The target is a DUF4367 domain-containing protein from Veillonellaceae.

Target sequence: MNKKCICAAVAVMLSASAAAARTPVMENAEMFHAAPEQNVVDRPLQLPNPIKEHTSIAAVEKAVGFMPLALRHNGHYTLTACETIEKTAQLVYRESDVKNNNRLMIRTALRRETDARSLSGYYADWMPVVVSRTAVSVTTGNGINYAAYWRNGIYSYSVSMTETTAPAFMEILVPLVAQTEAGRTF

Starting binder sequence: QNNKKQKKMFFIFLIFAYQVILYKKKGIKFSEKKFEKEMKEQFEKAGGAIFFKSYDKEFKKFLKKLQ

This is the structural model for those sequences.
């Protein structure tokens, strides 16, 4: 039944060196055209405290007392905001040179301060998966918005992307989880 | 519903595909057979064992094209 969708996803991943990985939207939309996920309310939990802006990741680190999870070596995403929400670090990225409203948001908190599921800010059906050695909860998305949360050591993590596709989201998620397994080696 | 299960199986497949890509980029050795076994186990835990044969066929094609 889904052979065409699987083949298309494989072709997109194999053409990544040609930068075609930045155009997976049509394939994902075709695969997940059926709409039961569209009835899920996909909105953030309301935060109790205002967002405080900082000028750098280092300033966020100083404010929260730990190094926040940050995106490394991305050719397509630019850091556009460094924020804290009480003891939670939030880094916001936008896709470079693309006129859309997609956002990549990465949150880090001490696990004792914020449960990872609450950190995500989403009400969703969560699917448990294992990425490398880490148990991760991933939303199946509504076709355009995706989120995941996990824990490693004393930290809670979450990542979300709006206006994207499942392949594009997983291309971001998998290395980030690996980064938290390796600690600070990246 | 089958649509939700198929979305879950596709996500699991993508996770394994991008793990292979990551390992190849970093020069980390891995066992293709071990990844297939782990993917099968995750399909089973997610209630999608019946989809594994189809996805594994595509995973093998993916692995061959990455060579």

All structures here are predicted, and the effect of each mutation is judged from those predictions, not from measurement.

The first candidate changes L to Y at binder position 22, and comes out ahead in the prediction. L22, in the binder's first helix, only grazes the target's V174, P175 and A178. The larger tyrosine rests against P175 and A178, and the binder shifts, with its Q19 and Y23 gaining hydrogen bonds to the target's S132. The ring probably fills space that leucine leaves open. This becomes the working design.

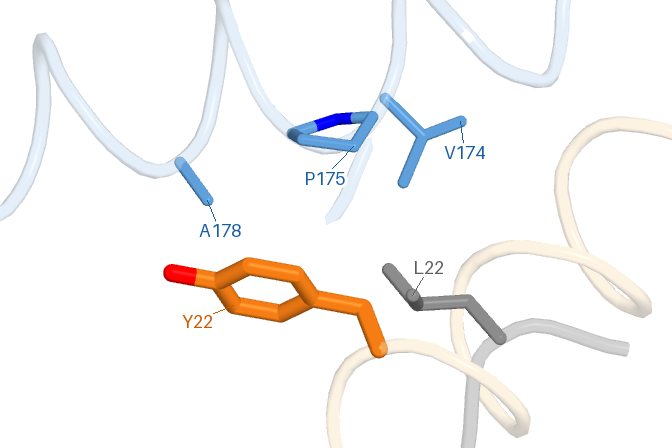
L to Y at position 22 beside V174, P175 and A178, with the old side chain gray, the new one orange and target residues blue. Dashes in these pictures mark polar contacts in a single prediction; the text counts only contacts that most of the models share.

Two mutations follow, K to E at position 26 and K to N at position 45, and together they are predicted to be helpful. K26 puts a positive charge near the target's R72, whereas E26 forms a salt bridge with it. Position 45, in the second helix, has no lasting target contact either way. Turning repulsion into attraction is the likely cause, though it is not tested alone. Both mutations are kept.

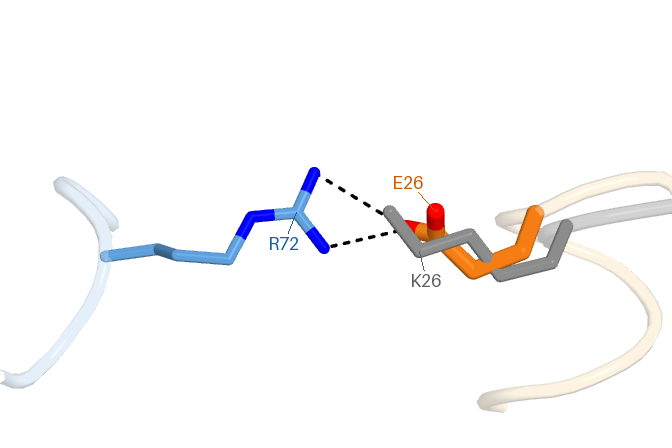
K to E at position 26, beside the target's R72.

Changing Y to Q at position 22 and Y to W at position 55 is predicted to be very harmful. Q22 still reaches the target's P175 but loses A178, while W55, in the third helix, gives up a faint touch on the target's A20. Losing the ring at 22 plausibly matters more, since this nonpolar patch offers little to an amide. The pair is dropped.

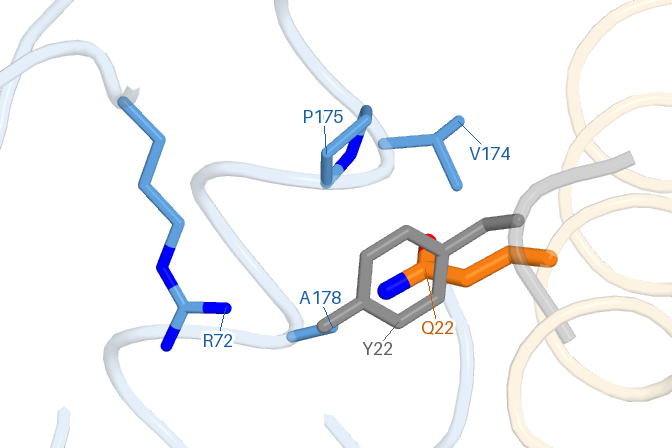
Y to Q at position 22, with the target's R72, V174, P175 and A178.

A candidate with F to Y at position 10 and I to D at position 15 falls far behind, with no reliable bound arrangement predicted. In the working design, F10 lies against the target's S17, and I15 sits among its V129, V131 and M170. Burying a charged aspartate in that hydrophobic site would be costly and may explain the result, although Y10 could contribute. Neither is retained.

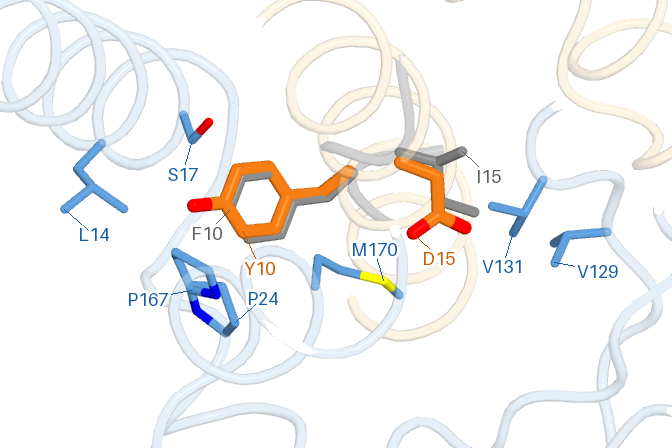
I to D at position 15 and F to Y at position 10, laid onto the earlier pose, with target residues including S17, V129, V131 and M170.

The mutation of I to V at position 21 comes out behind and is set aside. I21 touches the target's I6, which the shorter valine does not hold. The binder also moves, and its F13 and A17 leave the target's M13. Lost packing may be responsible, but these contacts give only a tentative explanation.

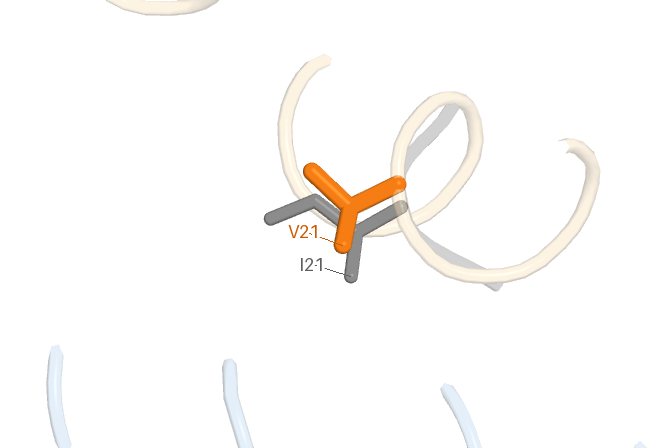
I to V at position 21, with the old binder laid onto the new pose and no target residue near enough to draw.

Next, K to Q at position 8 is predicted to be helpful. Both side chains lie against the target's M127, but glutamine adds a hydrogen bond to the backbone of P128, in the same strand. As the binder resettles, its K4 meets the target's D125 and M127 and its I12 meets V129, while contacts with the target's M13 and S17 are lost. The amide appears to anchor the helix to the strand. Q8 joins the working design.

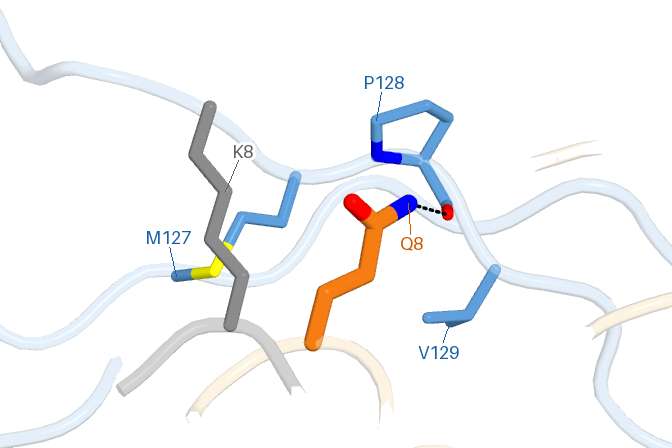
K to Q at position 8, with the target's M127, P128 and V129.

Combining Q to E at position 8 with I to T at position 15 puts the candidate far behind. Glutamate stays on the target's M127 but, lacking an amide to donate a hydrogen bond, loses the link to P128. Threonine keeps the target's V129, V131 and M170, loses V174, and brings a hydroxyl into nonpolar surroundings. The binder's K4 also parts from the target's D125. Either mutation could be responsible, and both are discarded.

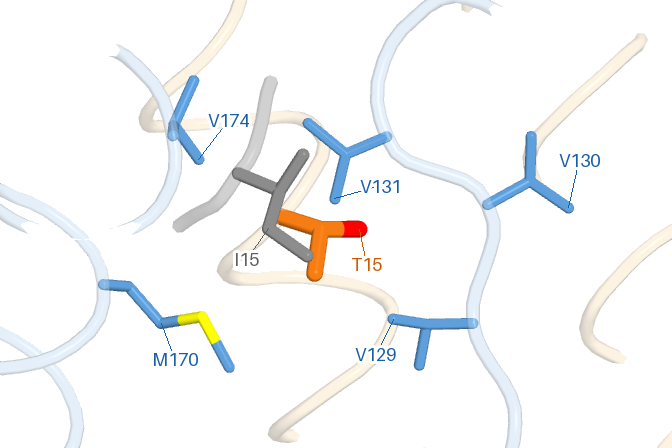
I to T at position 15, with the target's V129, V130, V131, M170 and V174.

Together, F to I at position 11 and Y to A at position 18 are predicted to be harmless. F11 spans the target's M127, V138, Y146, A166 and M170, of which isoleucine retains only M170. Alanine keeps the target's M170 and V174 but forfeits tyrosine's packing on P167 and E171 and its hydrogen bond to the P167 backbone. The binder's Q19 and Y22 now reach V174, but the contacts do not fully explain why such losses cost so little. The working design stays as it is.

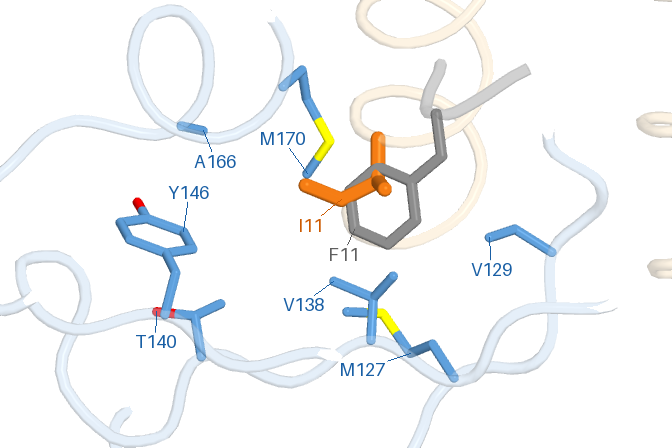
F to I at position 11, among target residues including M127, V138, Y146, A166 and M170.

With I to K at position 50, the prediction is essentially level. Neither side chain at this third-helix position holds on to the target, so the new charge presumably has little to act on. It is not adopted.

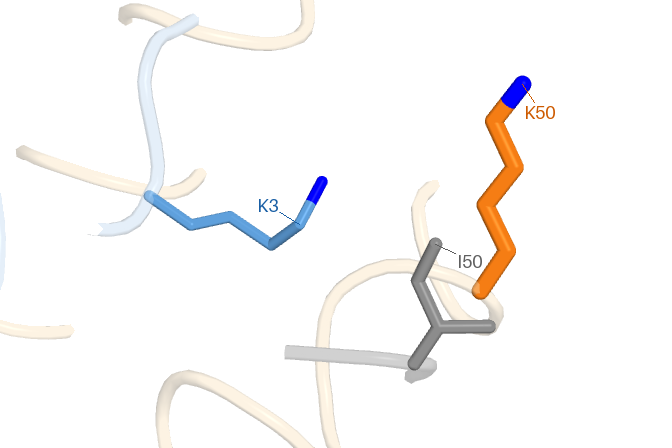
I to K at position 50, with the target's K3.

The pairing of K to R at position 7 and F to L at position 11 is predicted to be harmless. K7 rests on the target's T140, whereas arginine only brushes T140 and F32. Leucine keeps the target's M127 and M170 and picks up T140, but gives up V138, Y146 and A166. A smaller hydrophobic side chain evidently can serve here. The binder's Q8 also loses its hydrogen bond in the shifted pose, without apparent cost. Neither mutation is carried forward.

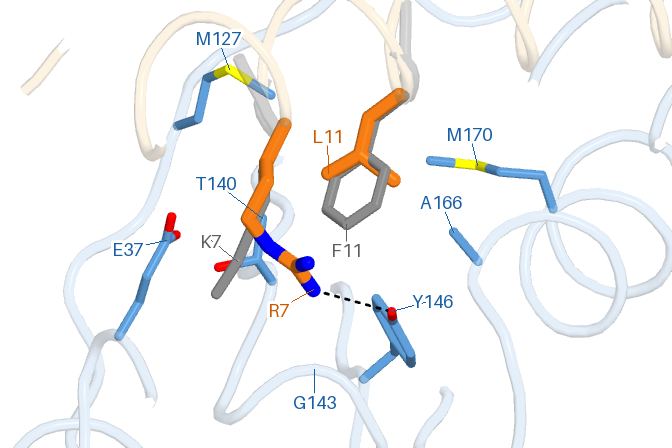
F to L at position 11 and K to R at position 7, with the old binder laid onto the new pose and target residues including M127, T140, Y146 and M170.

Replacing Q with M at position 19 makes little predicted difference. A hydrogen bond to the backbone of the target's S132 gives way to packing against S132 and V174, apparently an even trade. The working design keeps Q19.

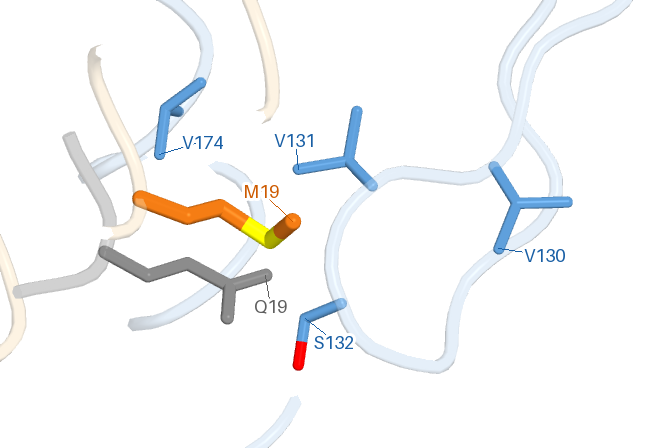
Q to M at position 19, with the target's V130, V131, S132 and V174.

Q to L at position 8 is predicted to be very harmful. Leucine still lies on the target's M127, but its side chain cannot hydrogen-bond to P128, and the binder's I12 slips off the target's V129. Packing on M127, which every residue tried here achieves, seems insufficient, and the amide is the likely source of glutamine's advantage. Q8 stays.

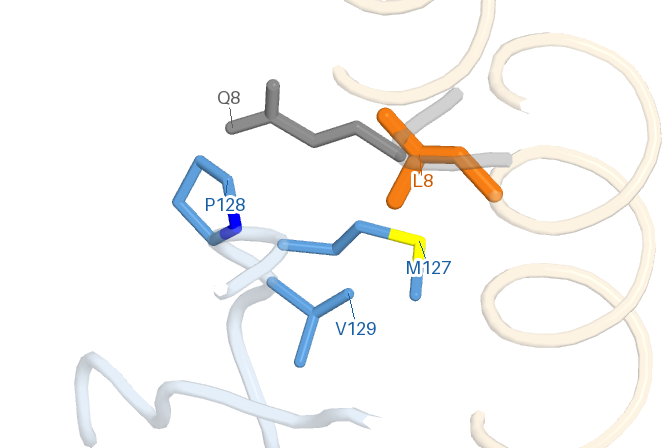
Q to L at position 8, with the target's M127, P128 and V129.

Mutating F to V at position 11 and F to R at position 13 leaves the candidate far behind, with no dependable placement on the target. Valine may be too small for the hollow that F11 fills around the target's M127 and M170. Arginine, meanwhile, puts a charge where F13 touches the target's hydrophobic L14. The two effects cannot be separated, and both mutations are rejected.

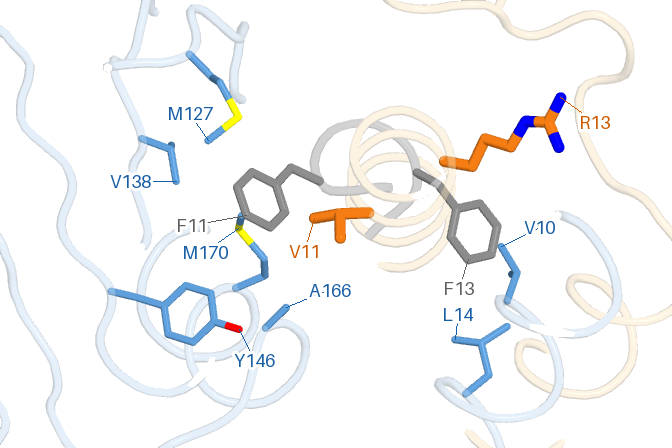
F to V at position 11 and F to R at position 13, laid onto the earlier pose, with target residues including L14, M127, Y146 and M170.

S to K at position 54 is predicted to be harmless. This third-helix site has no sustained target contact before or after, which probably explains its tolerance. The working design is unchanged.

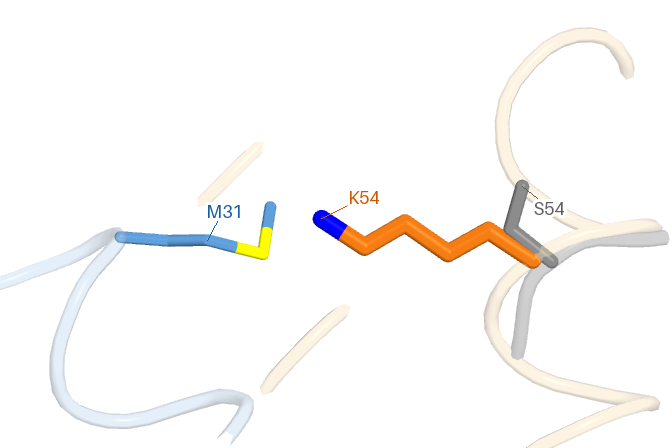
S to K at position 54, with the old binder laid onto the new pose and the target's M31.

On its own, K to R at position 7 comes out about even. Arginine preserves the positive charge and the contact with the target's T140, and also reaches M127. The extra contact brings no evident benefit, so lysine remains.

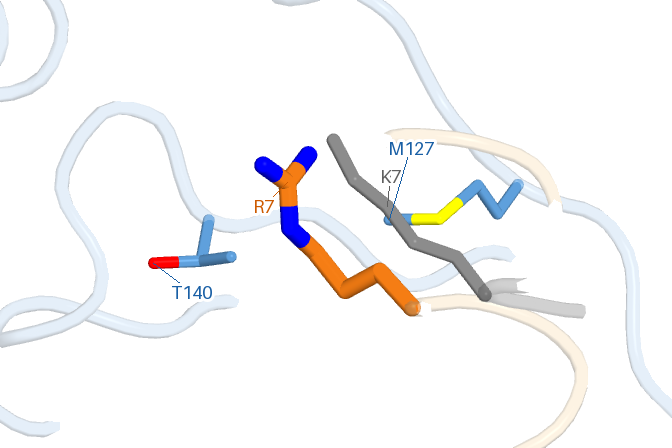
K to R at position 7, with the target's M127 and T140.

The change from F to Y at position 13 is predicted to be neutral. Tyrosine lets go of the target's L14, suggesting that this contact contributes little. F13 is left in place.

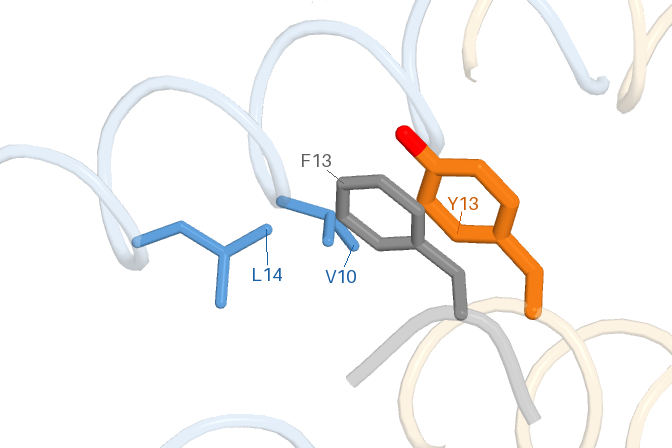
F to Y at position 13, with the target's V10 and L14.

E to P at position 26 is predicted to be very harmful, and no credible bound pose emerges. Proline removes the salt bridge with the target's R72. Since designs with lysine here do dock, proline probably does further damage by distorting the helix, as it has no backbone hydrogen to donate. E26 is retained.

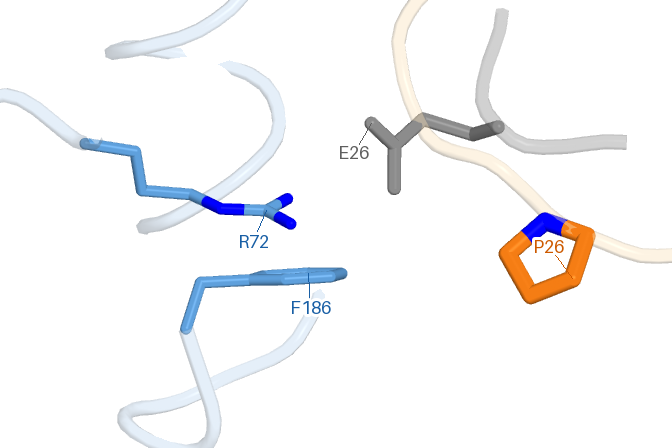
E to P at position 26, laid onto the earlier pose, with the target's R72 and F186.

The best design overall carries K to Q at position 8, L to Y at position 22, K to E at position 26 and K to N at position 45. It comes out far ahead of the start, with a confidently predicted interface.

Final binder sequence: QNNKKQKQMFFIFLIFAYQVIYYKKEGIKFSEKKFEKEMKEQFENAGGAIFFKSYDKEFKKFLKKLQ

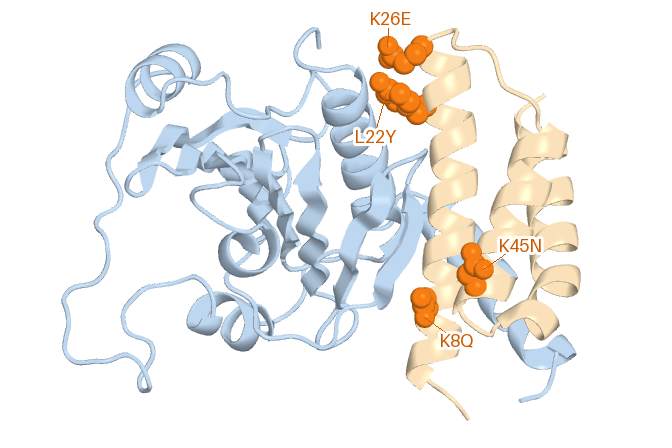
The final complex, with the target pale blue, the binder pale orange and side chains that differ from the start as orange spheres.

For this target, the predictions favor a helix with a hydrophobic face laid across the strand around V129 and the helix around M170. Binder positions 11, 14, 15 and 18 form the middle of that face. Isoleucine suits 15, while 11 accepts phenylalanine, leucine or isoleucine, and 18 tolerates alanine in the one pairing tried. Farther along, tyrosine at 22 covers the target's P175 and A178, and isoleucine is preferred to valine at 21.

Around this core, the predictions favor well-matched polar groups: glutamine at 8 for the target's P128 backbone and glutamate at 26 for its R72. The binder's K4, Y23 and Q42 add links to the target's D125, S132 and V130, though none is varied. Positions 7, 19, 50 and 54 have some latitude.

The predictions argue against leucine at 8 and against proline or a positive charge at 26. On the weaker evidence of paired mutations, they also disfavor polar residues at 15, glutamate at 8, glutamine at 22, and valine at 11 combined with arginine at 13.